The surface covered by this nanobody ran from a helix of the target, across a loop, and onto neighboring strands. The target was a DUF4258 domain-containing protein from Micromonosporaceae, possibly a single domain of it.

Target sequence: MPYRWLQIAFGVIATRGIEPHEVIQVLSSGHRRIVPAHTPEGIPLRSIWGRTATGRALIVVVRPVEGFDSVIIGARELSATQGEEFEAWENGR

Starting nanobody, numbered sequentially along the chain: QVQLQESGGGLVQPGGSLRLSCAASGSTSGIELIGWYRQVPGKERELVATIFRNGNTFFADSARGRFTISRGNAKNTVYLQMNNLKPEDTAVYYCWSDKSGLWLSTTWGQGTQVTVSS

This is the structural model for those sequences.
């Protein structure tokens, strides 16, 4: 997958105790939820909800760029509400 | 629900300094990122500097070594100290913040003009 890192994103994930390889695990997962997203000003983004190899549920946000690449701009654990929504989605409900 | 107000812009000579201030109000608890972008007319906004909730900082290459970013005592004010200013630093400087660190809840100030005249 053609993902690149926005350099500030390494700082973002570090504040949450998330390692870069965990983000890649989510992006490479075969069971991911893709949720459309935008900045408040309307710049399109993709939010990707998935689990790391250890089962940790993350939201990863990428920005599509010209060509085929996407830039990883941030990640964190799903909120409690998002986690409930993600579990429901995972169970097919 | 976060409001941001910038101040401190103005006209400065090359080699000079300015200190920009950003006051955050409203629902400010939980802000993960706060910092500064700048925009030259006709170009995209570019990141200048960010301070994270944990106190770590990030600087764009153009700012590293010349600019510093800090929080005020009340934690709702962020300062950008800009030293050794160059004509290419001329831009509108926007304070911005994001609660999640995911760019999905970004808030922008109205901007403050910085002009570095030769």
């Amino acid at each position: 997958m053609p993902y690149r890192w926005l350099q500030i994103a390494f700082g973002v994930i570090a504040t949450r105790g998330i390692e870069p390889h965990e983000v890649i695990q989510v992006l490479s997962s075969g069971h991911r939820r893709i949720v459309p997203a935008h900045t408040p000003e309307g710049i399109p983004l993709r939010s990707i909800w998935g689990r790391t190899a250890t089962g940790r549920a993350l939201i990863v946000v990428v920005r599509p760029v010209e060509g085929f690449d996407s830039v990883i701009i941030g990640a964190r654990e799903l909120s409690a509400t998002q986690g409930e929504e993600f579990e429901a989605w995972e169970n097919g409900r | 629900q976060v409001q941001l107000q910038e101040s401190g812009g103005g006209l400065v000579q090359p080699g000079g300094s300015l200190r920009l201030s950003c006051a955050a109000s409203g629902s400010t608890s939980g802000i993960e990122l706060i910092g500064w972008y700048r925009q030259v007319p006709g170009k995209e906004r570019e990141l200048v500097a960010t301070i994270f909730r944990n106190g770590n900082t990030f600087f764009a290459d153009s700012a590293r070594g010349r600019f510093t970013i800090s929080r005020g005592n009340a934690k709702n004010t962020v300062y950008l100290q800009m030293n050794n200013l160059k004509p290419e630093d001329t831009a509108v400087y926007y304070c911005w913040s994001d609660k999640s660190g995911l760019w999905l809840s970004t808030t922008w100030g109205q901007g403050t003009q910085v002009t570095v005249s030769s």

All structures and changes in binding came from calculation, not experiment.

At the start, the binder's Leu33, Leu47, Thr50, Phe52 and Phe58 covered the target helix from Gln7 to Thr15, while its Glu32 hydrogen-bonded to Thr15 and formed a salt bridge with Arg16. Leu102 and Trp103 of CDR3 lay on the target's strands, and framework Trp108 hydrogen-bonded to Glu41 in the target's loop. Each step made substitutions in the template, the best design up to that point, and was judged against it.

The first step, W103Y in CDR3, was predicted to impair binding. Tyrosine rested against the target's Ile73 just as tryptophan had, so the contacts did not explain the loss, although the smaller ring may have buried less hydrophobic surface.

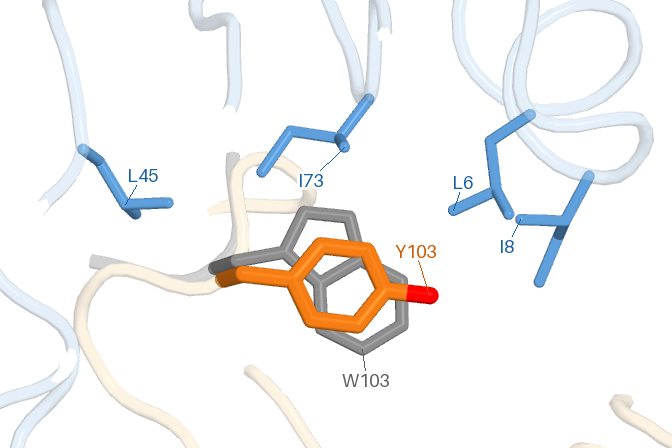
W103Y near the target's Leu6, Ile8, Leu45 and Ile73, with the old side chain gray, the new one orange and target residues blue. Here and below, any dashes link polar atoms that lie close in one sampled model; the discussion ignores those that don't recur across predictions.

F52I/G101M/L102S was strongly disfavored by the calculation. In the template, Phe52 of CDR2 covered the target's Gly11, Val12 and Thr15, and Gly101 skimmed Val12, Ile73 and Gly74. Leu102 nestled among Ile59, Val61, Gly74, Ala75 and Arg76. The variant could not be placed reliably on the target. Serine would fill little of the leucine's site and methionine might crowd the glycine's, but neither effect was isolated.

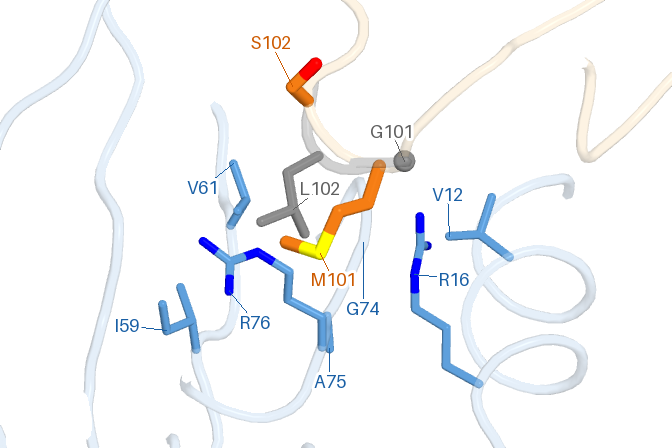
G101M and L102S with the target's Val12, Ile59, Val61 and Arg76.

F52M/G101L/L102D, at the same positions, was predicted to impair binding severely. Again the model found no dependable binding mode. Although the target's Arg76 was nearby, aspartate would have brought a charge against the nonpolar Ile59 and Val61, which is generally costly. The other two substitutions could also have contributed.

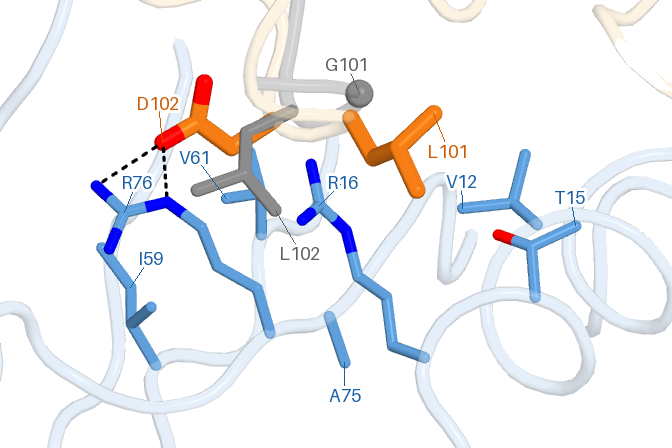
G101L and L102D with the target's Val12, Arg16, Val61 and Arg76.

T106H left predicted binding essentially unchanged. This CDR3 threonine had only grazed the target's Thr39, Pro40 and Glu41. Histidine lay against that loop and hydrogen-bonded to Glu41, while the binder's Trp103 reached the target's Leu6. The loop evidently had room for a ring, but the added contacts brought no clear gain, and the template was kept.

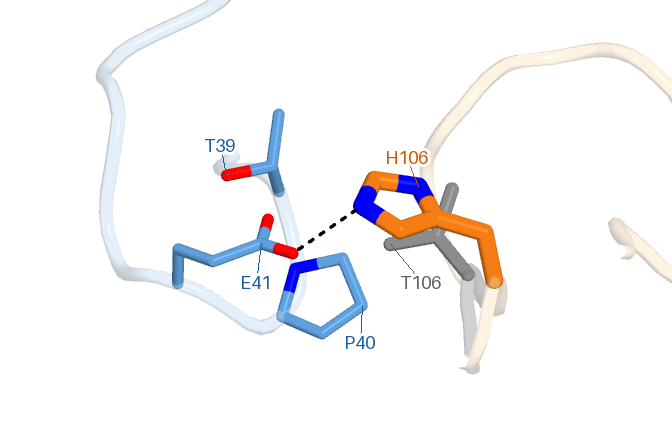
T106H beside the target's Thr39, Pro40 and Glu41.

The calculation heavily disfavored F52V. Where phenylalanine had spread over the target's Gly11, Val12 and Thr15, valine kept only a faint contact with Thr15. A glycine leaves a hollow on a helix surface, and valine was probably too short to reach into it.

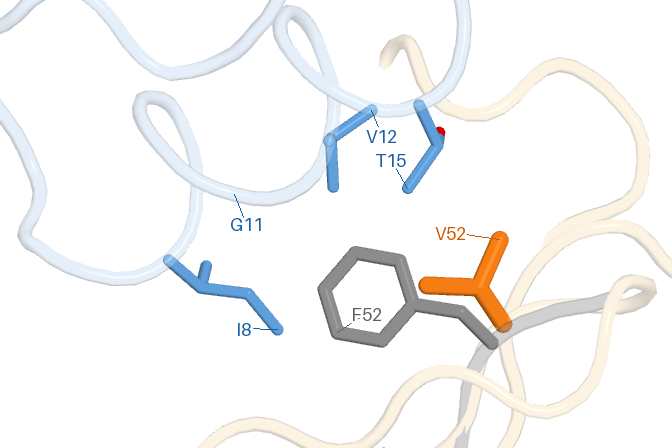
F52V facing the target's Ile8, Gly11, Val12 and Thr15.

L104Y brought a large predicted loss of binding. Leu104 of CDR3 had made only glancing contacts with the target's Ala37, His38, Pro40, Leu45 and Val61, yet the tyrosine variant had no trustworthy placement. Light contact need not mean spare room, and the longer, rigid side chain may not have fitted among those neighbors.

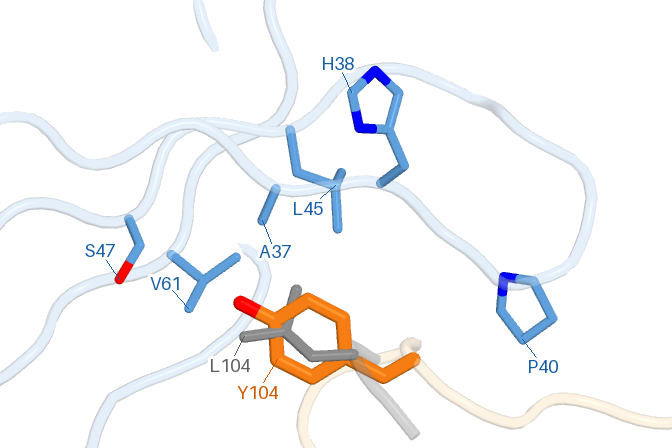
L104Y among the target's Ala37, His38, Pro40, Leu45 and Val61.

S105A was favored by the calculation and became the template. Serine and alanine both just brushed the target's Pro40, so the contacts offered no explanation. Dropping a hydroxyl beside the nonpolar proline ring may have helped, or alanine may have better suited the shape of CDR3.

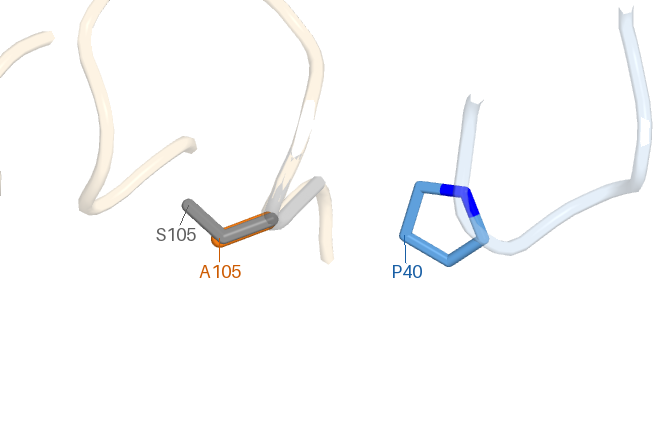
S105A next to the target's Pro40.

On this template, L102F was predicted to impair binding sharply. Leucine's fit against the target's Ile59, Val61 and Gly74 to Arg76 gave way to an uncertain complex. Since phenylalanine is also hydrophobic, the site appeared to select for size and shape, preferring the branched leucine to a broad, flat ring.

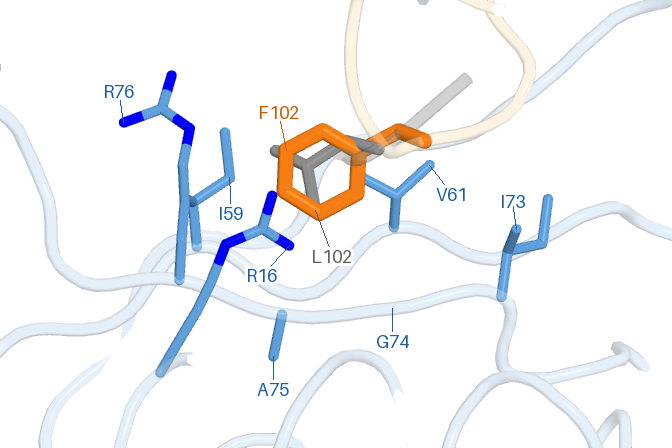
L102F with the target's Ile59, Val61, Gly74, Ala75 and Arg76.

F52I alone was neither favored nor disfavored, and it was not kept. Phe52 in this template touched the target's Ile8, Gly11, Val12 and Thr15, whereas isoleucine held only Ile8 and Gly11. Elsewhere, the binder's Trp103 gained Leu6 and Leu45, and its Leu102 lost Ile59. Isoleucine's extra carbon apparently gave it the reach that valine lacked. This also suggested that the loss with F52I/G101M/L102S had come mainly from CDR3.

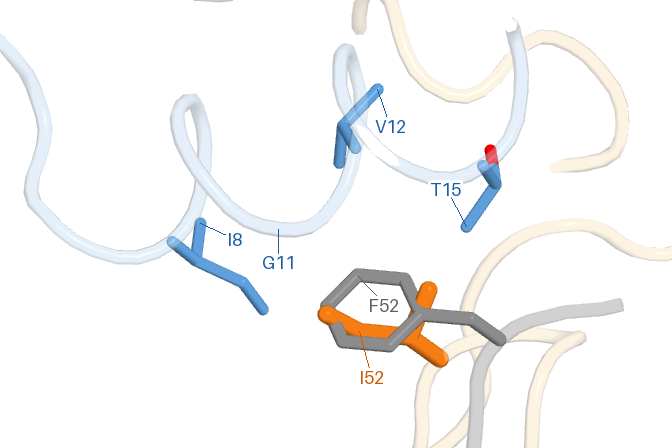
F52I facing the target's Ile8, Gly11, Val12 and Thr15.

R53K/S100T/L102M was strongly disfavored. Arg53 of CDR2 had sat close to the like charge of the target's Arg16, a repulsion that lysine would not remove. Ser100 of CDR3 had shared a backbone hydrogen bond with the target's Arg76, and Leu102 had occupied its site on the strands. Each substitution was conservative, but together they left no credible model of the complex, and the cause could not be assigned.

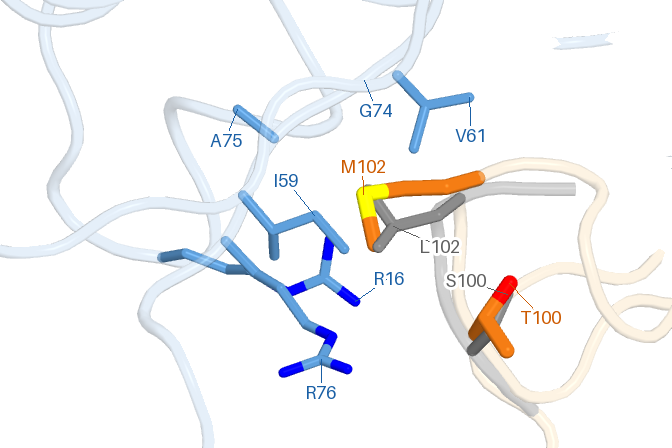
S100T and L102M with the target's Arg16, Ile59, Val61 and Arg76.

For S100M/W103Y/A105V, the calculation indicated much weaker binding. The template had Ser100 bonded to the target's Arg76, Ala105 at the edge of Pro40, and Trp103 both resting on Ile73 and hydrogen-bonding to its backbone. The variant's position on the target was unresolved. W103Y had already been disfavored alone, and the bulkier residues on either side may have added to the cost.

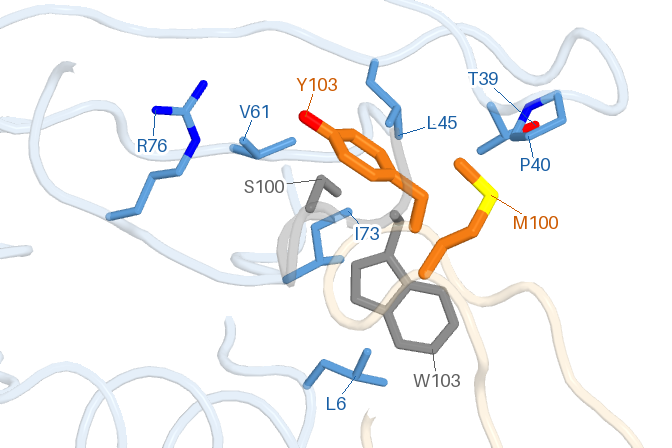
S100M and W103Y with the target's Leu6, Leu45, Ile73 and Arg76.

S100D/W103F/A105N was predicted to impair binding greatly. Asp100 formed a salt bridge with the target's Arg76 and a backbone hydrogen bond with Arg16. Phe103 touched Leu6 and Ile73 but lost the hydrogen bond to the Ile73 backbone, and Asn105 stayed marginal to Pro40. The binder's Asn54 also left Thr15, and its Thr106 lost a hydrogen bond to Glu41. The new charge pair was therefore not enough to carry this combination.

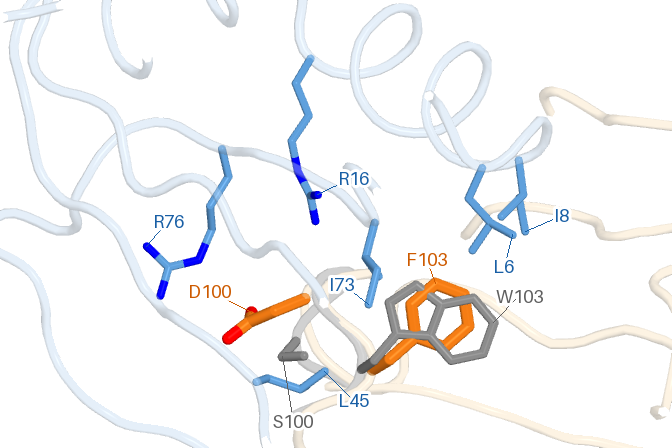
S100D and W103F with the target's Leu6, Arg16, Ile73 and Arg76.

S100D by itself was predicted to improve binding, and it joined S105A in the template. Aspartate again replaced serine's backbone bond to the target's Arg76 with a salt bridge and made a backbone bond with Arg16. The binder's Trp103 extended onto Leu6, Thr39 and Leu45, although its Glu32 lost the salt bridge with Arg16 and its Asn54 lost Thr15. An acid seemed well suited to a spot between two arginines. The comparison pointed to W103F, A105N or both as the source of the previous loss.

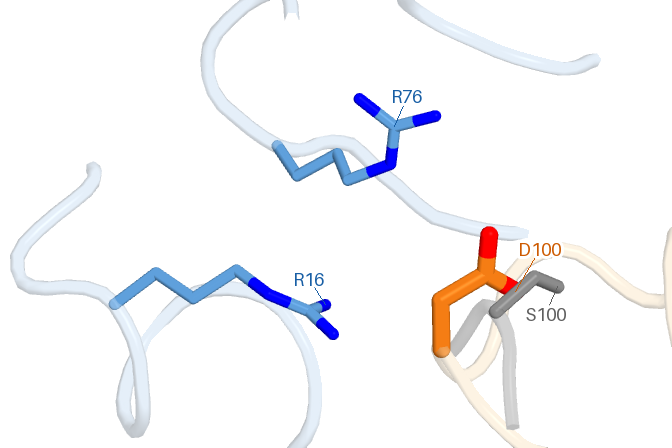
S100D with the target's Arg16 and Arg76.

G101A made no appreciable difference to the calculation and was not retained. Glycine had been in slight contact with the target's Val12, Arg16, Ile73 and Gly74. The added methyl group pressed on Val12, while the neighboring Leu102 slipped away from Ile59, so a small gain and a small loss may have cancelled.

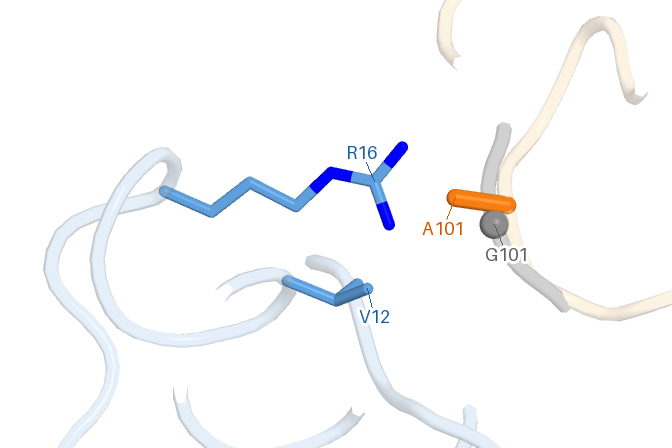
G101A beside the target's Val12 and Arg16.

L33Y/F58W/L104F was disfavored by a wide margin. Leu33 of CDR1 had lightly met the target's Ile8 and Val12, Phe58 of CDR2 had covered Gln7 and Ile8, and Leu104 had bordered Pro40, Leu45 and Val61. With all three enlarged, no reliable complex emerged. Crowding at position 104 would agree with L104Y, but the substitutions facing the helix were never tested separately.

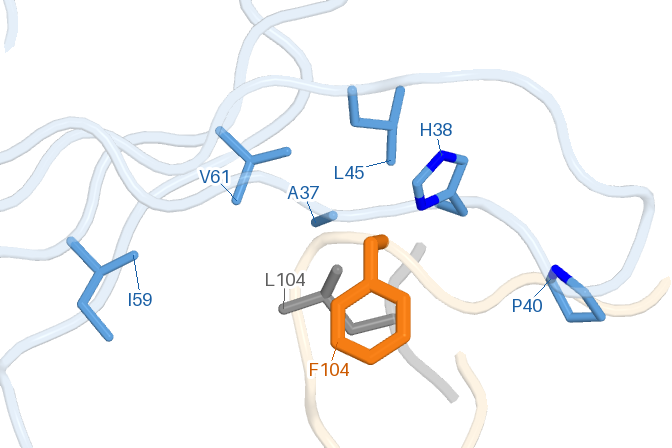
L104F among the target's Ala37, Pro40, Leu45 and Val61.

The calculation favored F52Y/D100E/T106Y, and all three substitutions entered the template. Tyr52 kept phenylalanine's coverage of the target helix and added a hydrogen bond to the Ile8 backbone. Glu100 preserved aspartate's bonds with Arg16 and Arg76 and also lay against Arg76. Thr106 had hydrogen-bonded to Glu41, whereas Tyr106 bonded to both Thr39 and Glu41 and covered the loop, including Pro40.

Elsewhere, the binder's Glu32 regained its salt bridge with Arg16, Asn54 returned to Thr15, and Trp103 reached Arg63. Its Thr50, Leu102 and Trp108 lost nonpolar contact with the target's Ile8, Ile59 and Glu41, respectively. Each substitution extended an existing interaction, but none could be credited individually.

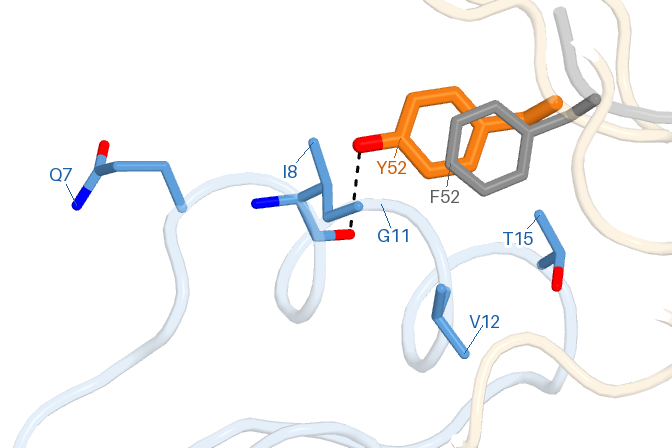
F52Y facing the target's Gln7, Ile8, Gly11, Val12 and Thr15.

Y52Q/L102I/L104F was predicted to weaken binding drastically, and the nanobody could not be positioned with any certainty. It removed the Tyr52 ring from the target helix, moved the branch point of the side chain lying on Val61 and Gly74 to Arg76, and again put an aromatic residue near Pro40 and Leu45. Any of these could have been responsible.

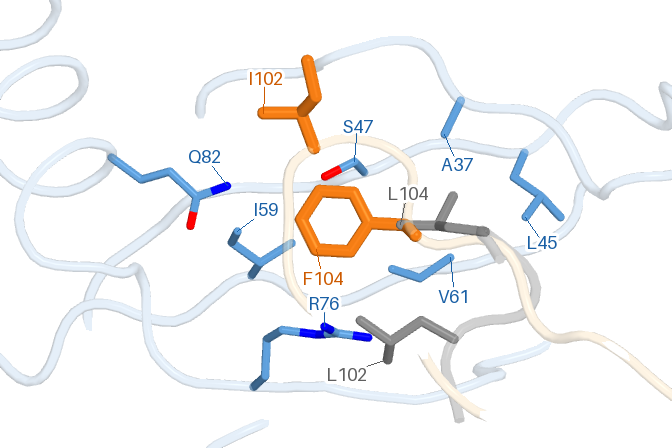
L102I and L104F with the target's Leu45, Ile59, Val61 and Arg76.

Y52S was strongly disfavored by the calculation. Serine lost the hydrogen bond to the target's Ile8 backbone and nearly all contact with the helix, retaining only a trace at Thr15. As with valine, the side chain was probably too short, and a hydroxyl was of little use without the ring that carried it to the target.

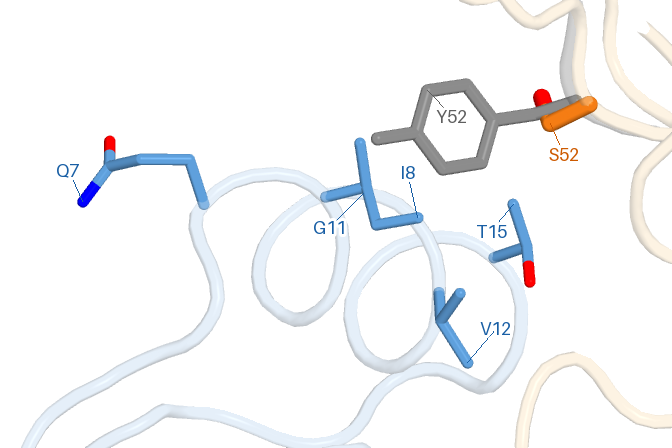
Y52S facing the target's Ile8, Gly11, Val12 and Thr15.

The best design differed from the start by F52Y/S100E/S105A/T106Y. It was predicted to bind far better, and its interface was modelled with confidence.

Final sequence: QVQLQESGGGLVQPGGSLRLSCAASGSTSGIELIGWYRQVPGKERELVATIYRNGNTFFADSARGRFTISRGNAKNTVYLQMNNLKPEDTAVYYCWSDKEGLWLAYTWGQGTQVTVSS

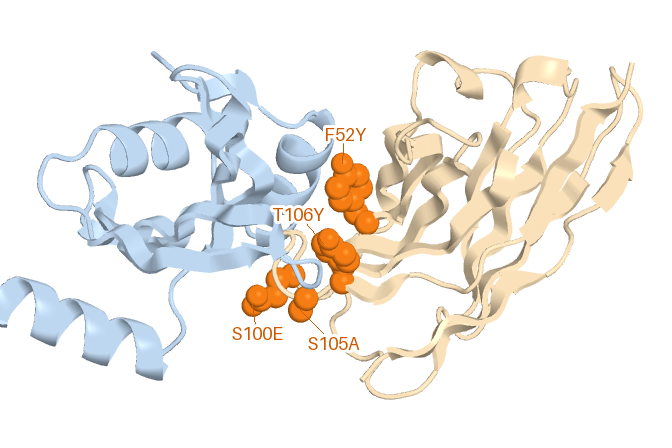
The whole final complex, with the target pale blue, the binder pale orange and the side chains that differ from the start as orange spheres.

Against the target helix from Ile8 to Thr15, the predictions favored a long, largely nonpolar side chain at binder position 52. Tyrosine was in the best design, phenylalanine and isoleucine were comparable to each other, and valine and serine were costly. Leu33, Phe58 and Trp96 completed the cover of that helix. Near the target's Arg16 and Arg76, the predictions favored an acid at binder position 100, with Glu32 also pairing with Arg16.

On the strands, they favored keeping the binder's Leu102 against Val61 and Gly74 to Arg76, and its Trp103 against Ile73 and Leu45. Beside the loop at Pro40, they preferred alanine to serine at position 105 and accommodated a hydrogen-bonding ring at 106, though its separate benefit was unproven. Glycine or alanine served at 101. The changes to avoid were a short side chain at 52, a smaller ring at 103, and an aromatic residue at 102 or 104. Every variant that replaced either of those leucines was strongly disfavored, although most carried other substitutions too.